Interviewer: The target is an NAD(P)H-dependent FMN reductase from Flavobacteriaceae.

Target sequence: MKRIIAFTGSNNPVSINEKLIKYIIKEFPKSGIEFTDIKKYTLPIYSQEIEQKGIPNQAKELFQLLTTAEGFILASPEHNGLPSAFLKNTIDWLSRIDQRFLGDKPILLLSTSPGATGGNTHLEILANLVQRWGGQLVGRFSLGSFQQNFNDDINSLNNSKDEESLKKLVIDLLSKQSVDKNENKDEVKDGSTSSSGYGKIKTTLNTPHAEYSTINEKEKEHRKEQLHGTLRREARTETLMNEIVSRYKNKGFL

Starting minibinder: NAAADMIAKLMIELLDMLMELVADYEETEGDEKKRGKKIAKDLKDLRDELKDLAKKFISYTKNGEKEKAAKALEDFIAAFNKNYRPILAQ

Designer: All structures and binding outcomes here are computed, not measured.

Interviewer: True or false: with E20->M/A70->K, the binder no longer binds as well as the starting design.

Designer: False; it is predicted to bind better, and becomes the parent. In helix 1, M20 keeps glutamate's contact with target R233 and adds P29 and K30. In helix 3, K70 reaches target Y248 as well as F253. Broader packing may explain the gain, but neither mutation can be credited alone.

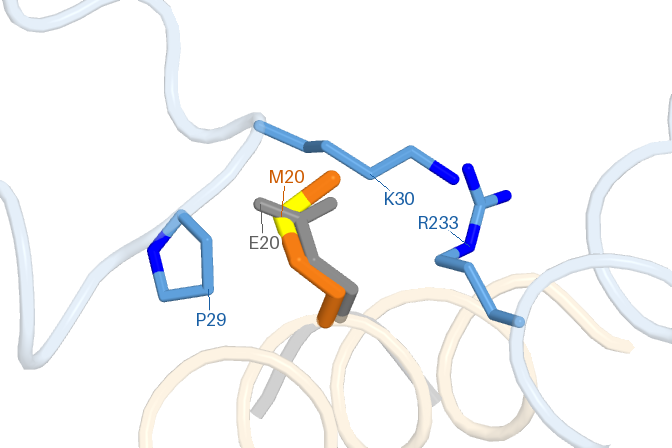
E20->M beside target P29, K30 and R233, with the old side chain gray, the new one orange and target residues blue. Throughout, dashed lines are the polar contacts of just the one model drawn; the text goes by what most predictions agree on, which may be fewer bonds.

Interviewer: If A3->N were the only difference from the parent, would binding remain the same?

Designer: Yes, it is expected to. Near the binder's N-terminus, A3 has no consistent contact. Asparagine hydrogen-bonds to target R247 and touches F253, yet brings no clear benefit, so A3 stays.

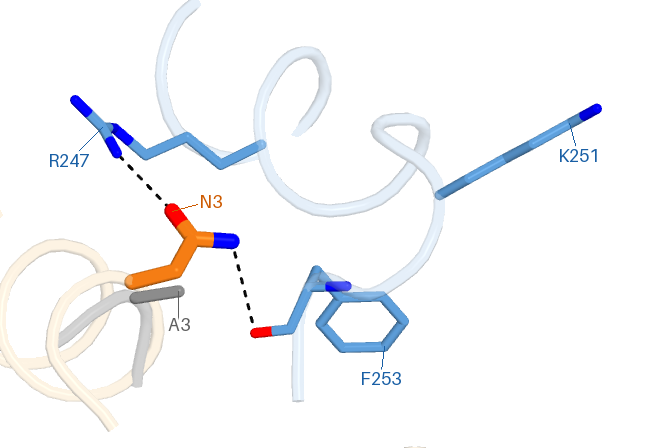
A3->N with target R247, K251 and F253.

Interviewer: Can you tell me whether L10->R/I58->H damages the interface?

Designer: Yes, predicted binding suffers. R10 still lies against target E243 and I244, adding a salt bridge to E243. H58, in helix 2, adds hydrogen bonds to target N151 and D153. However, binder K62 loses its salt bridge to D153, and binder L14 leaves target T237. The new polar bonds may not repay those losses.

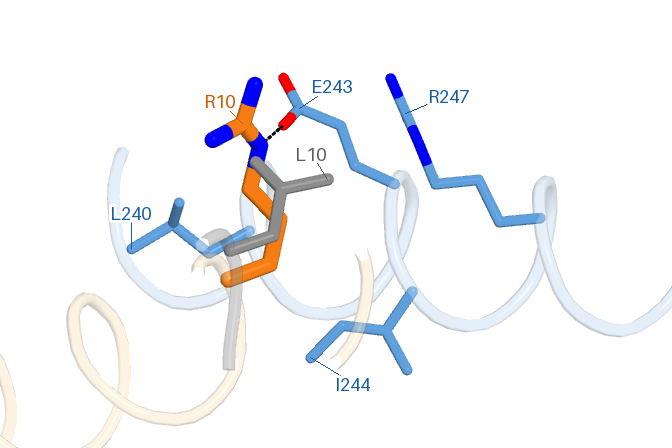
L10->R with target L240, E243, I244 and R247.

Interviewer: Would L18->K/R47->K help or hurt the interaction?

Designer: Hurt, badly: the prediction no longer places the binder reliably. In the parent, L18 touches target T237, and R47 in helix 2 forms a salt bridge with target E27. Burying a charge at 18 could be costly, as could shortening the side chain at 47, but this step cannot separate them.

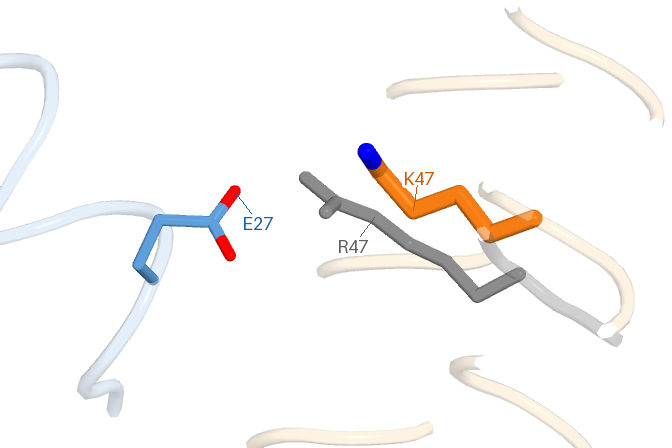
R47->K near target E27, with the variant laid onto the parent's pose.

Interviewer: Tell me whether L73->D affects binding.

Designer: It doesn't appear to in the model. L73, in helix 3, rests against target Y248 and F253. Aspartate keeps only Y248, while binder A4 picks up F253, perhaps compensating. The parent stands.

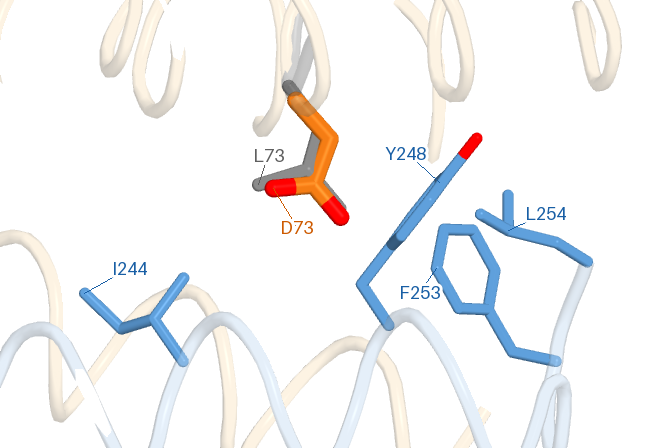
L73->D with target I244, Y248, F253 and L254.

Interviewer: True or false: R85->Y makes the binder bind less well than the parent.

Designer: False; predicted binding is about equal. Late in helix 3, tyrosine replaces a salt bridge to target E238 with simple packing, and binder Y84 loses its hydrogen bond to the target's E234 backbone. Neither bond seems essential.

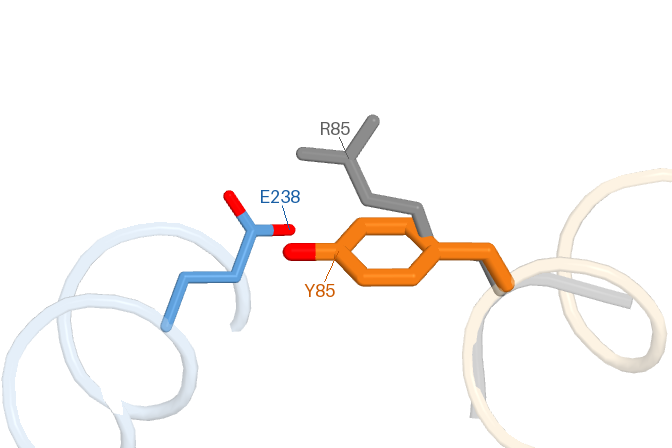
R85->Y with target E238.

Interviewer: With K51->R as the only difference, would binding remain the same?

Designer: No, it is predicted to increase, making this the new parent. Both side chains bridge from helix 2 to target E27 and E163, but arginine sheds lysine's close approach to the positive target K167. It packs against target S156, whose hydrogen bond passes from position 51 to binder K55. Less repulsion and arginine's broad charged group plausibly suit this acidic pair.

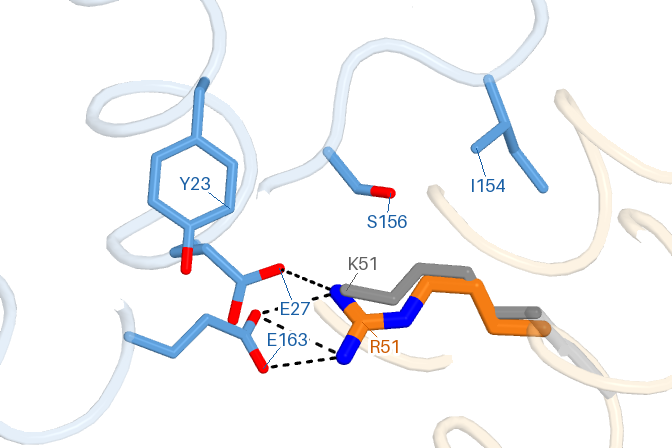
K51->R with target Y23, E27, I154, S156 and E163.

Interviewer: Does Y25->F damage the interface?

Designer: No, binding likely holds. Removing the hydroxyl costs this helix 1 residue its hydrogen bond to target E234, while the ring stays against T230. The bond looks dispensable, but with no gain, Y25 remains.

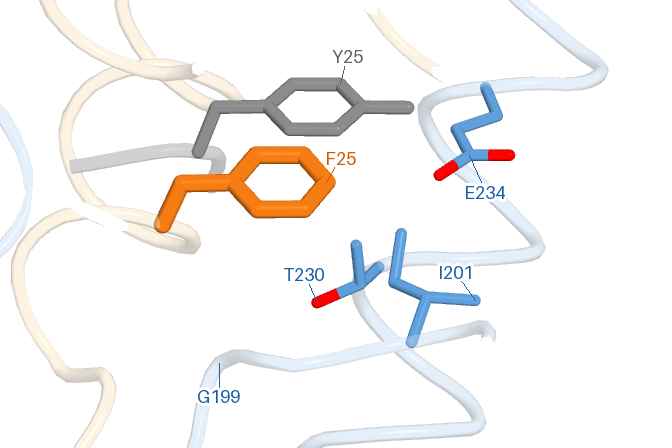
Y25->F with target G199, I201, T230 and E234.

Interviewer: Would R47->M help or hurt?

Designer: Hurt, and by a lot in the prediction. Methionine cannot form the salt bridge to target E27 and finds no stable partner. The binder shifts, and helix 1 loses contacts too: L15 with target I154, D16 with target K26, and M19 with target E27. R47 seems to anchor the pose despite sitting near the positive target K167.

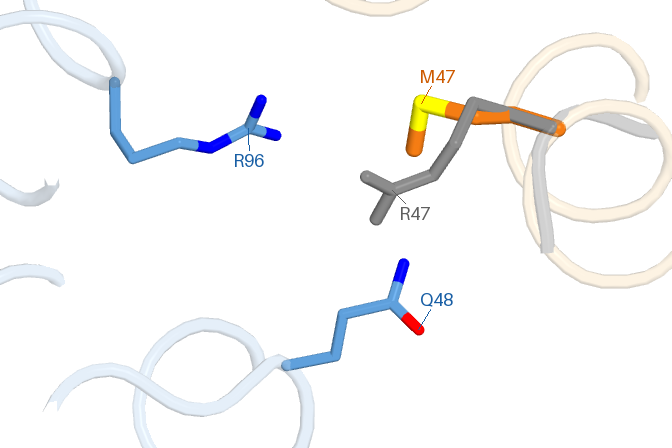
R47->M with target Q48 and R96, the old binder laid onto the new pose.

Interviewer: Tell me whether N1->Y/R51->Q affects binding.

Designer: It seems to: modelled binding weakens. N1 only grazes target G252, F253 and L254, and tyrosine makes no lasting contact. Neutral Q51 gives up the salt bridges to target E27 and E163. That is the likelier cause, though the mutations come together.

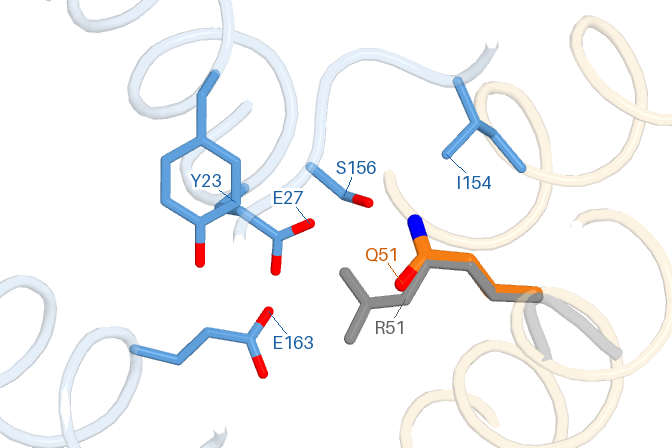
R51->Q with target Y23, E27, I154, S156 and E163.

Interviewer: True or false: with L10->A, the binder falls behind the parent.

Designer: False; it is expected to bind about as well. Alanine loses target E243 but still touches I244, so leucine's bulk appears optional here. The parent is unchanged.

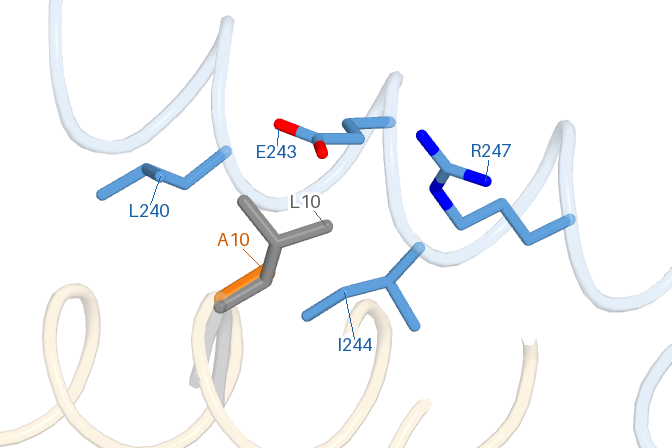
L10->A with target L240, E243, I244 and R247.

Interviewer: If F80->A were the only change, would binding remain the same?

Designer: Yes, roughly, according to the model. The helix 3 ring covers target T237 and M241, whereas alanine hardly reaches M241, and binder F76 and I77 lose that residue too. The contacts don't explain why this is tolerated. F80 stays.

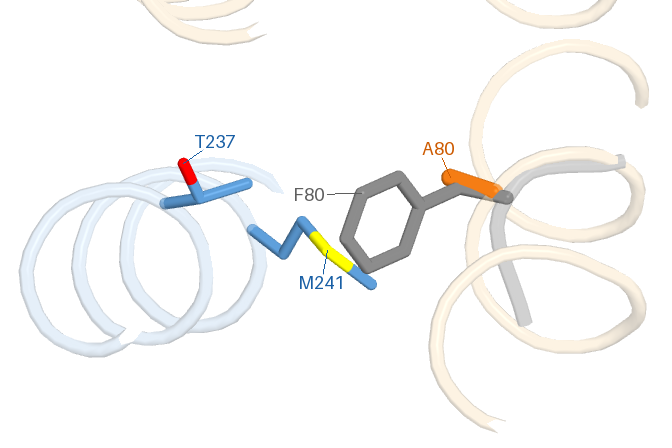
F80->A with target T237 and M241.

Interviewer: Can you tell me whether E27->R/F57->Y damages the interface?

Designer: Yes, predicted binding suffers greatly. The binder's own E27, in helix 1, forms a salt bridge with target K30; arginine puts a like charge there instead. In helix 2, Y57 trades packing on target F253 for a hydrogen bond to its backbone. Binder A23 also loses K30. Charge reversal is the natural suspect, but it isn't isolated.

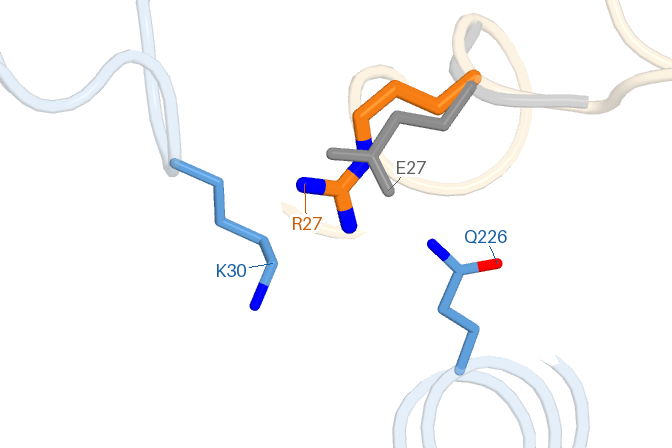
Binder E27->R with target K30 and Q226.

Interviewer: Would L21->Q help or hurt?

Designer: Neither, really, in the prediction. Glutamine keeps leucine's helix 1 contacts with target R233 and E234 and adds a hydrogen bond to T237. Binder M17 loses T237 and Y84 loses its backbone bond to E234, possibly cancelling the gain. L21 stays.

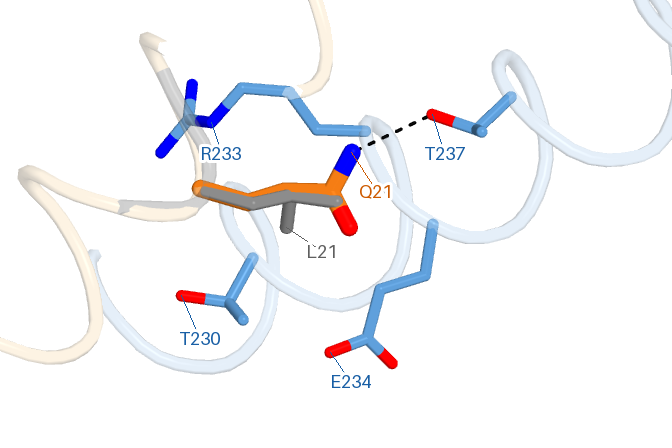
L21->Q with target T230, R233, E234 and T237.

Interviewer: Tell me whether A4->L affects binding.

Designer: Computed binding barely changes. Both side chains touch target F253 from the start of helix 1. With leucine, binder A3 loses F253 and K66 loses target L254, so the extra bulk seems only to rearrange contacts.

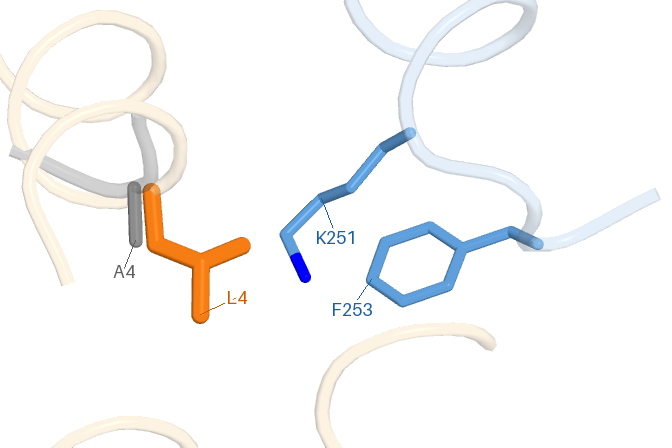
A4->L with target K251 and F253.

Interviewer: Which design comes out best?

Designer: The one carrying E20->M/K51->R/A70->K, predicted to bind far better than the start, with a confidently modelled interface.

Its sequence: NAAADMIAKLMIELLDMLMMLVADYEETEGDEKKRGKKIAKDLKDLRDELRDLAKKFISYTKNGEKEKAKKALEDFIAAFNKNYRPILAQ

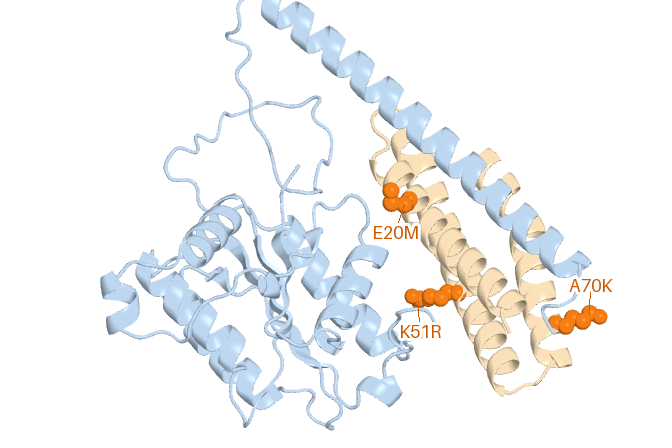
The final complex, target pale blue and binder pale orange, with side chains that differ from the start as orange spheres.

Interviewer: What does this target want from a binder?

Designer: The predictions favor arginine at binder positions 47 and 51, facing target E27 and, for 51, E163. They also favor M20 against target P29 and K30 together with K70 by Y248, and probably an acid at binder 27 opposite target K30.

Binder L14, M17 and I77 provide nonpolar packing along the target helix from R233 to Y248, though none is mutated in these steps. Binder positions 3, 4, 10, 21, 25, 73, 80 and 85 each tolerate a substitution without predicted gain.

The clearest thing to avoid is removing the charge at 47. Losing it at 51, reversing it at 27 or introducing one at 18 also looks risky, on evidence from paired mutations. Extra hydrogen bonds alone are no guarantee of better predicted binding.